# Fitting a minibinder to a DUF4279 protein

The target, a DUF4279 domain-containing protein from Acinetobacter rudis: MSFERSNDYLMEIEFCLNQSNELNSQMLLFLNVIEKKYLNSGRCLDITSDVKSFRVSCKGIVDSDNNTIINTFFAAIKDFKTAFVDSVNKGGNVDFSIYLWLLKASDTPQIDFNLERVQLLGEIGANLSFVVYTYDPE

The starting design, a minibinder of 74 residues: MSEPPRRVVRPPDDPVVRIEVRLDRDVLEVVLVDVSGRQFRWRVRARPGREQAVFIGRVDEEGRVVEVDLEDLN

Predicted starting complex, target first:
Amino acid sequence: MSFERSNDYLMEIEFCLNQSNELNSQMLLFLNVIEKKYLNSGRCLDITSDVKSFRVSCKGIVDSDNNTIINTFFAAIKDFKTAFVDSVNKGGNVDFSIYLWLLKASDTPQIDFNLERVQLLGEIGANLSFVVYTYDPE
Amino acid sequence: MSEPPRRVVRPPDDPVVRIEVRLDRDVLEVVLVDVSGRQFRWRVRARPGREQAVFIGRVDEEGRVVEVDLEDLN
Repeated sequence: MSFERSNDYLMEIEFCLNQSNELNSQMLLFLNVIEKKYLNSGRCLDITSDVKSFRVSCKGIVDSDNNTIINTFFAAIKDFKTAFVDSVNKGGNVDFSIYLWLLKASDTPQIDFNLERVQLLGEIGANLSFVVYTYDPE
Repeated sequence: MSEPPRRVVRPPDDPVVRIEVRLDRDVLEVVLVDVSGRQFRWRVRARPGREQAVFIGRVDEEGRVVEVDLEDLN
């Protein structure tokens, strides 16, 4: 049943929106959908928002978490694509970031985006970043 | 911990569909694999507490990173 995991690395997915207009009902619904999807996962989910912006972050410490986190974020982003497209068309800024903390790993971690996901970010006009951090997170 | 500057690596011209990462002592090796299967390798010296930005920029409708916004490093 169980698999053995190394705590040699951590992945964080961060999705941010900043715009001139107030967050609309679709954006607020998106935040609720993300929160519900992670409710029973035991992962660190961090959602912050104000009138015009939000930040959603989720951390995983195992390879299977990485794929699940990415799948969950992209599924939700896809369902709300029009809201994000409209924001960027009006000068808003949408950021999708992947952070990977790597200190000691016996295997090479691998992150698969696939083309459909990257093209979804492109349809939105989002920024994409990938950042590697070499330290042991607490 | 000091406030080390972020380093940004210019992204490949084609969509990146896979990222592989390895840390060999203080040498970080990152391999980006694009949609055509081409591999782009970066090897940099990294120390604990440092960020190594592999790529950052706006994504076009074909999935390519076409802009790099260096002023948004946090």

The site is built around two target strands. The binder's first strand makes backbone hydrogen bonds along target Pro109 to Phe113, while its fourth strand and the preceding loop follow target Leu128 to Val132. Binder side chains cover a hydrophobic surface that includes target Phe113 and Phe130, beside a helix carrying Leu115 and Val118.

All structures and outcomes here are computed predictions, plausible but not verified by measurement. Each step edits the current lead, meaning the best design so far.

## Around the first strand and the loops

Binder Pro48 sits in a loop, grazing target Thr134 and Tyr135. Does Pro48→Val confer improved recognition of the target?

No, predicted recognition worsens greatly, and proline stays. The variant cannot be placed reliably on the target. The loop's shape may be sensitive to this substitution, but such faint contacts do not explain so large a loss.

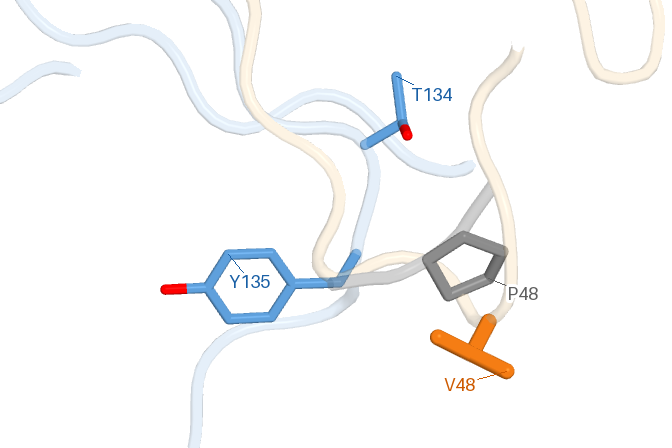
Pro48→Val laid onto the earlier pose, with the old side chain gray, the new one orange, and target Thr134 and Tyr135 blue. In every panel, a dashed line is a polar contact in that particular model; the description keeps to bonds found in a majority of the models.

Binder Val17, in the first strand, makes a backbone hydrogen bond with target Phe113 and rests against Asn114. If we make Val17→Ile, do we lose affinity?

Yes, predicted affinity falls, so the edit is dropped. Isoleucine keeps the bond but leans on target Val118. Binder Val30 gains contact with target Phe130, while binder Pro15 and Ile19 lose their packing against target Leu115 and Phe113, respectively. The extra bulk may unsettle its neighbours.

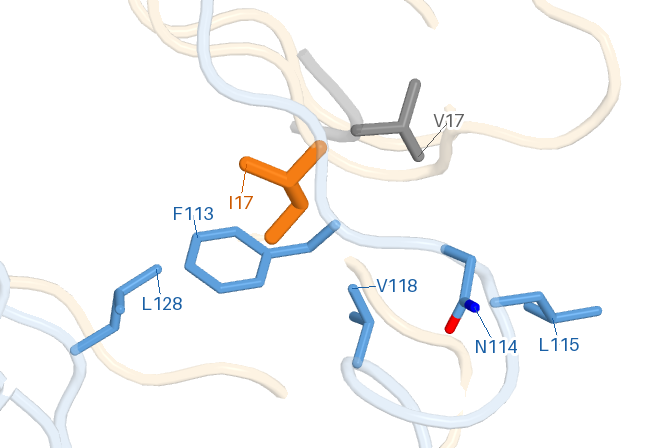
Val17→Ile beside target Phe113, Asn114, Leu115 and Val118.

Further along that strand, binder Ile19 bonds to the backbone of target Ile111 and nestles against Phe113 and Phe130. What change in predicted affinity results from Ile19→Ser?

Predicted affinity falls steeply, and isoleucine is retained. No dependable bound arrangement emerges. Serine is small and polar, so it probably leaves the aromatic rings without the hydrophobic cover that isoleucine supplies.

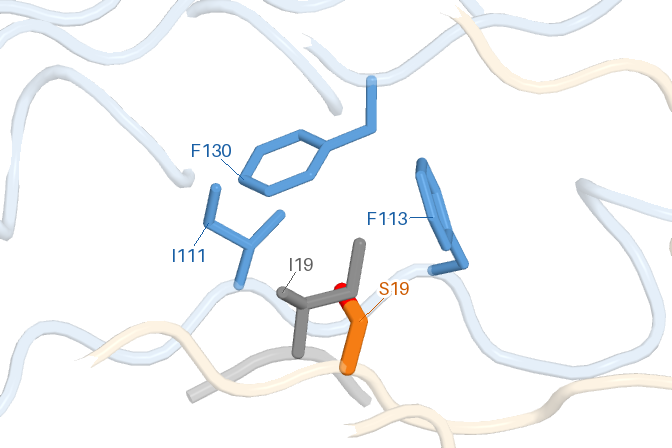
Ile19→Ser overlaid on the earlier pose, with target Ile111, Phe113 and Phe130.

Binder loop residue Pro15 touches target Leu115, binder Ile19 covers the phenylalanines, and binder Leu28, in the second strand, meets target Val132. Do Pro15→Lys, Ile19→Lys and Leu28→Trp together make the association less stable?

Yes, the modelled association becomes far less stable, and all three are discarded. The binder's placement becomes uncertain. Burying a lysine charge or squeezing in a tryptophan could each be costly, but their effects cannot be separated here.

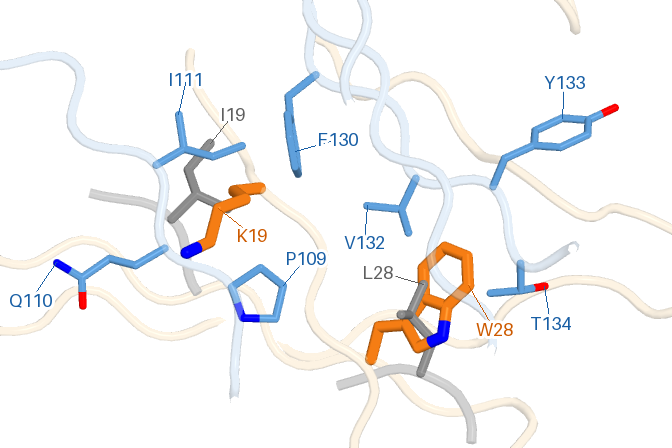
Ile19→Lys and Leu28→Trp on the earlier pose, near target Ile111, Phe130 and Val132.

## The fourth strand and positions beyond it

Binder Gly57 pairs its backbone with target Leu128 from the fourth strand. Would the Gly57→Ser variant outcompete the current lead for the target?

No, it is predicted to lose, so the lead stands. The backbone bond survives, but binder Phe55 comes away from target Leu128. A polar hydroxyl may suit these hydrophobic surroundings poorly.

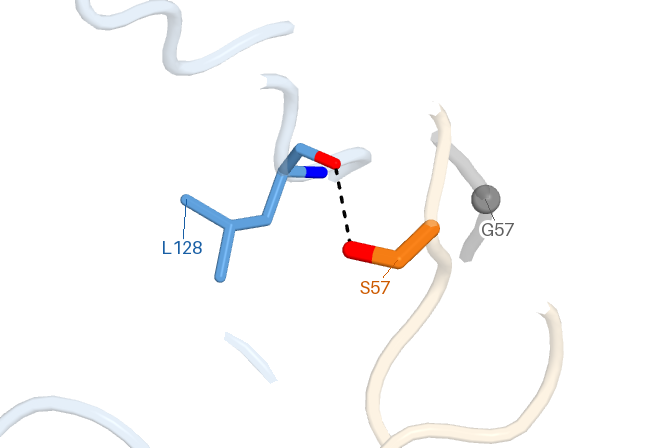
Gly57→Ser next to target Leu128.

Binder Arg6 lies in a loop with no persistent target contact. Is it correct to say that the Arg6→Tyr variant outperforms the current lead in binding the target?

No, it underperforms in the prediction and is set aside. Tyrosine also makes no lasting contact. Binder Pro15 and Val16 gain interactions, but binder Ile19, Val21 and Val59 lose packing against target Phe113, Leu100 and Leu128, respectively. Those losses may account for the result, though how the edit causes them is unclear.

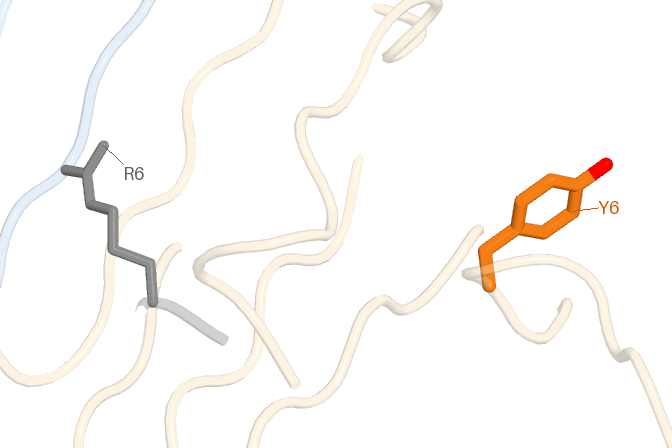
Arg6→Tyr, with the old binder laid onto the new pose and no target residue near enough to draw.

Binder Ala53, in the loop just before the fourth strand, brushes target Phe130 and Val131. Does Ala53→Pro confer improved recognition of the target?

Yes, predicted recognition improves, and this variant becomes the current lead. Proline touches the same residues just as lightly, and binder Glu51 loses contact with target Tyr133, so the contacts do not explain the gain. Proline's ring restricts the backbone and may hold the adjoining strand ready for pairing.

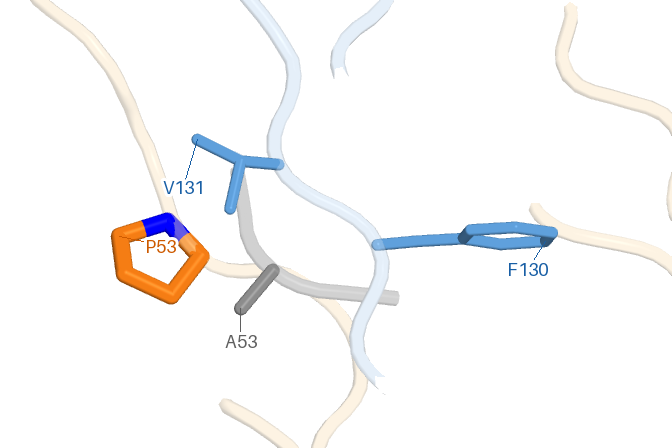
Ala53→Pro alongside target Phe130 and Val131.

## The paired strands and the target helix

Binder Arg18 lies against target Gln110 and forms a salt bridge with Asp112. Binder Ile19 still bonds to target Ile111 and covers Phe113 and Phe130, while binder loop residue Arg50 skims target Val132 to Thr134. If we make Arg18→Ser, Ile19→Val and Arg50→Ser, do we lose affinity?

Yes, expected affinity falls sharply, and none of the edits is kept. The model finds no convincing complex. Losing the salt bridge and trimming a hydrophobic side chain are both plausible causes, though this step isolates neither.

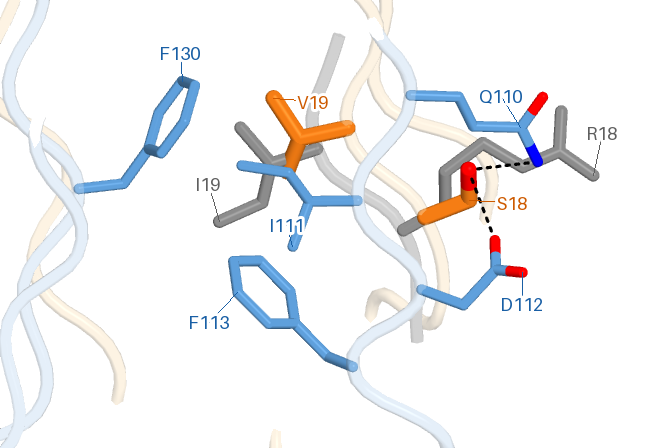
Arg18→Ser and Ile19→Val with target Gln110, Asp112, Phe113 and Phe130.

In the fourth strand, binder Val59 rests against Gly122 of the target helix and target Leu128. How does predicted affinity change with Val59→Leu?

Predicted affinity rises, and Leu59 joins Pro53 in the current lead. Leucine contacts target Leu121 and Leu128. Binder Val21 and Leu32 gain packing against target Val132 and Phe130, respectively, although binder Leu23 leaves target Ala105 and binder Glu62 loses a hydrogen bond to target Gln119. The longer side chain probably fills the space between helix and strand better.

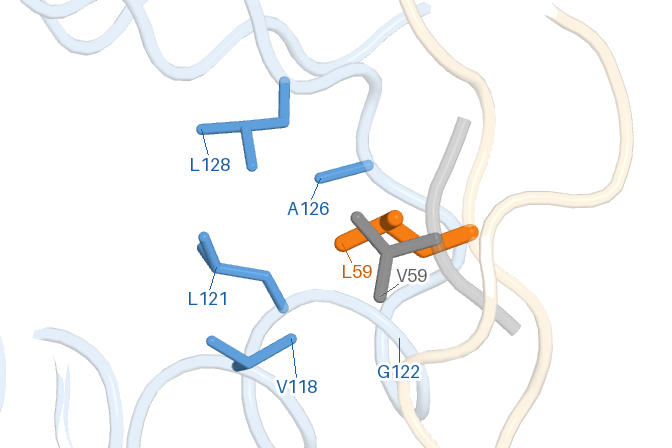
Val59→Leu among target Val118, Leu121, Gly122 and Leu128.

On the same strand, binder Ile56 lightly touches target Leu128 and Ser129, and binder Gly57 bonds to the backbone of that leucine. Binder Asp72, in a loop, has no stable target contact. Do Ile56→Ser, Gly57→Leu and Asp72→Glu make the association less stable?

No, the computed association becomes more stable, and all three enter the current lead. Ser56 hydrogen-bonds to target Ser129, Leu57 keeps the backbone bond, and Glu72 stays unengaged.

The pose also shifts. Binder Val17 now pairs with target Leu115 instead of Phe113, and binder Ile19 with target Phe113 instead of Ile111. Binder Val16 meets target Val118, while binder Pro15 leaves target Leu115. The polar match at Ser129 or the new strand alignment may help, but no single edit can take the credit.

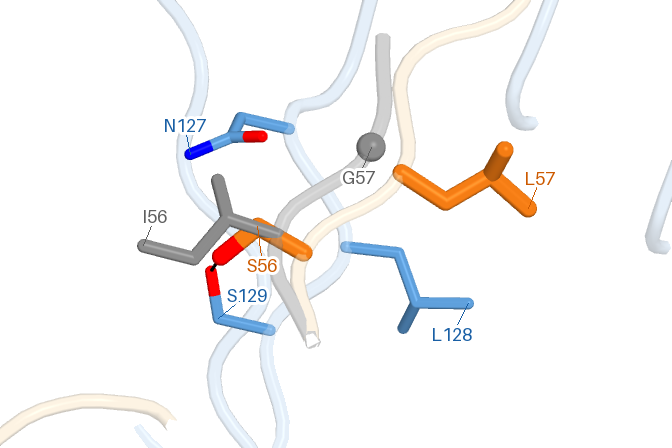
Ile56→Ser and Gly57→Leu opposite target Asn127, Leu128 and Ser129.

## The surface around target Phe130

Binder Leu28 now reaches from the second strand to target Phe130. Would the Leu28→Arg variant outcompete the current lead?

No, it is predicted to lose by a wide margin, and leucine stays. The variant has no well-defined position on the target. Arginine probably brings a charge into a hydrophobic patch where water cannot readily stabilize it.

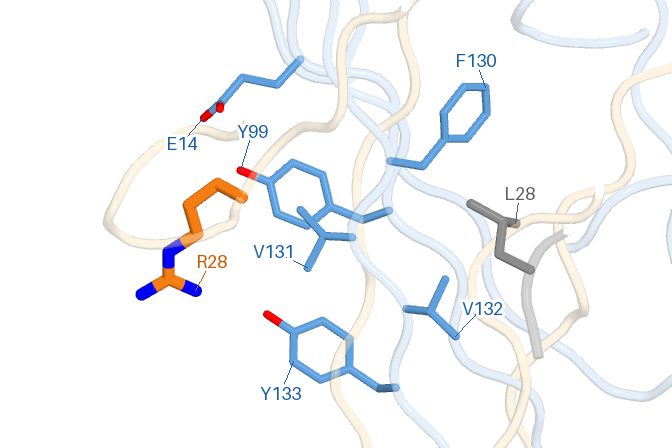
Leu28→Arg laid onto the earlier pose, near target Glu14, Tyr99 and Phe130 to Tyr133.

Binder loop residues Arg25 and Gln52 graze target Leu102 and Val131, respectively, while binder Leu57 pairs with target Leu128. Is it correct to say that a variant with Arg25→Glu, Gln52→Arg and Leu57→Val outperforms the current lead?

No, its predicted binding is far poorer, and the lead is unchanged. Glu25 and Arg52 only brush target Ala105 and Tyr133, respectively, and Val57 now bonds to and lies against target Phe130. The pose shifts, returning binder Val17 and Ile19 to their original backbone partners. This realignment may be the cost, but which edit drives it is unknown.

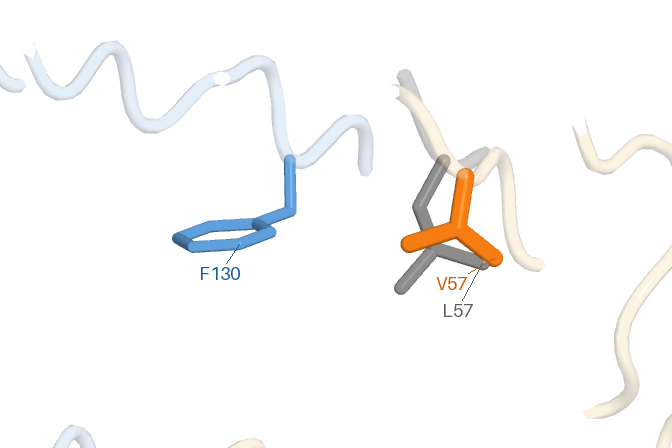
Leu57→Val at target Phe130, with the old binder laid onto the new pose.

## The first strand near target Phe113

Binder Arg18 now makes only glancing contact with target Phe113 and Val118. Does Arg18→Asn confer improved recognition of the target?

No, modelled recognition is much worse, so arginine remains. Asparagine hydrogen-bonds to target Asp112, and binder Phe55 gains contact with target Phe130, but binder Glu61 loses its backbone bond to target Gly122. These exchanges hardly explain the size of the drop. Removing a positive charge may matter, since binder Glu20 sits close to the similarly negative target Asp112.

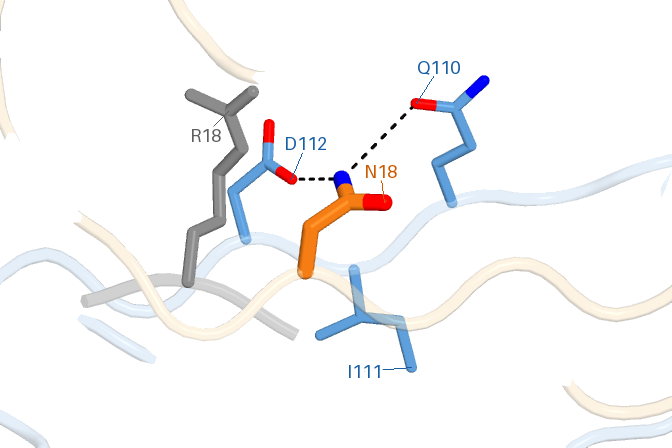
Arg18→Asn near target Gln110, Ile111 and Asp112, with the old binder laid onto the new pose.

Binder Ile19 pairs with the backbone of target Phe113, and its side chain fits against Phe113 and Val118. If we make Ile19→Val alone, do we lose affinity?

Yes, predicted affinity falls a long way, and the edit is rejected. Valine preserves the interactions with target Phe113 but no longer reaches Val118. Together with the serine result, this suggests that the position needs a hydrophobic side chain of sufficient length.

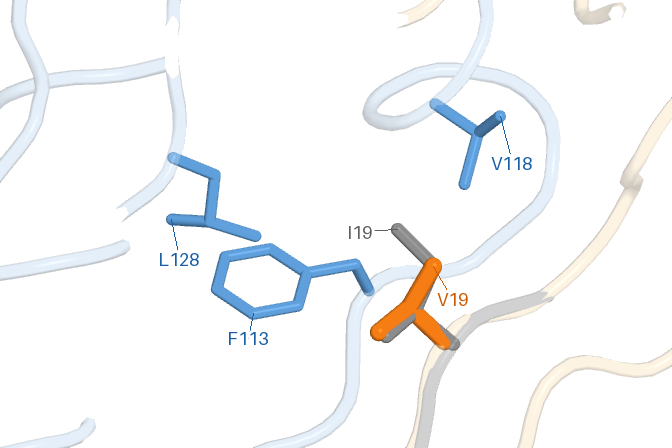
Ile19→Val with target Phe113, Val118 and Leu128.

## The flanks of the interface

Binder Pro48 lightly touches target Thr134 from its loop. What change in predicted affinity results from Pro48→Thr?

Predicted affinity holds roughly steady, and the current lead keeps proline. Threonine makes the same faint contact, so the proline ring appears dispensable here. The similarly shaped valine may have fared differently because it is nonpolar, or because it was tried in an earlier design.

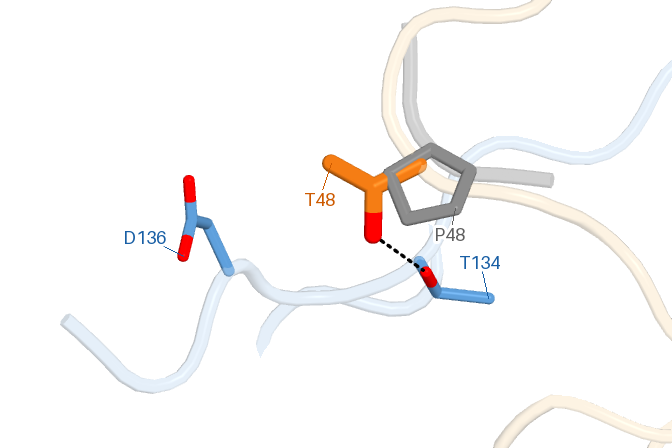
Pro48→Thr beside target Thr134 and Asp136.

Where the fourth strand gives way to a loop, binder Arg58 rests on target Gly125. Binder Leu59 now skims target Val118, Gly122, Gly125 and Ala126, and binder Asp60 grazes target Gly122. Do Arg58→Asn, Leu59→Val and Asp60→Val make the association less stable?

Yes, the predicted association becomes much less stable, and the edits are dropped. No trustworthy pose remains. Undoing the earlier gain at position 59 may contribute, but the pose has since moved, and removing either neighbouring charge could also matter.

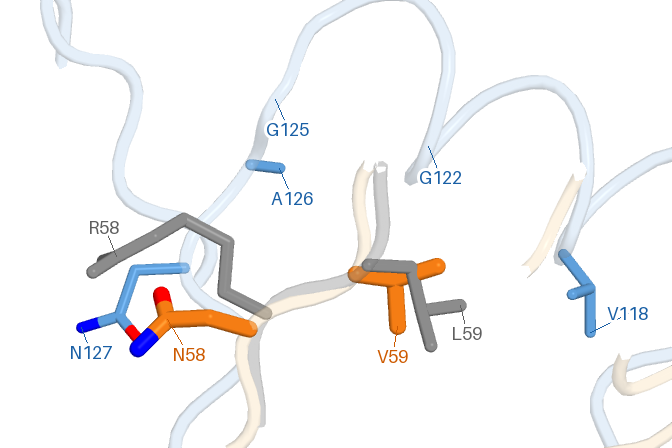
Arg58→Asn and Leu59→Val on the earlier pose, with target Val118, Gly122, Gly125 and Ala126.

## The interface as a whole

The best design carries Ala53→Pro, Ile56→Ser, Gly57→Leu, Val59→Leu and Asp72→Glu. It is predicted to bind far better than the starting design, with a confidently modelled interface.

Its sequence: MSEPPRRVVRPPDDPVVRIEVRLDRDVLEVVLVDVSGRQFRWRVRARPGREQPVFSLRLDEEGRVVEVDLEELN

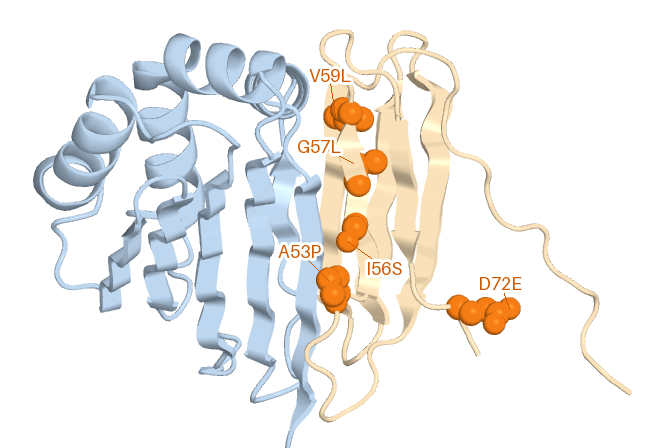
The final complex, with the target pale blue, the binder pale orange and side chains that differ from the start as orange spheres.

The predictions favor a binder that pairs along both target strands. Binder Val17, Ile19, Val21 and Leu23 follow the target backbone from Leu115 back to Pro109, while binder Val54, Phe55 and Leu57 pair with target Phe130 and Leu128.

Between these edges, they favor well-fitted hydrophobic side chains: binder Ile19 against target Phe113 and Val118, binder Leu28 against target Phe130, and leucine over valine at binder position 59. They also prefer proline at binder position 53 and arginine at 18. Binder Ser56 and Leu57 are supported only as a set with Glu72, and position 48 accepts proline or threonine.

On the binder, the predictions argue against shorter or polar residues at 19 and arginine at 28. In the starting design they also disfavor isoleucine at 17, serine at 57, valine at 48 and tyrosine at 6. A new hydrogen bond, like that of binder Asn18, is not enough by itself to improve predicted binding.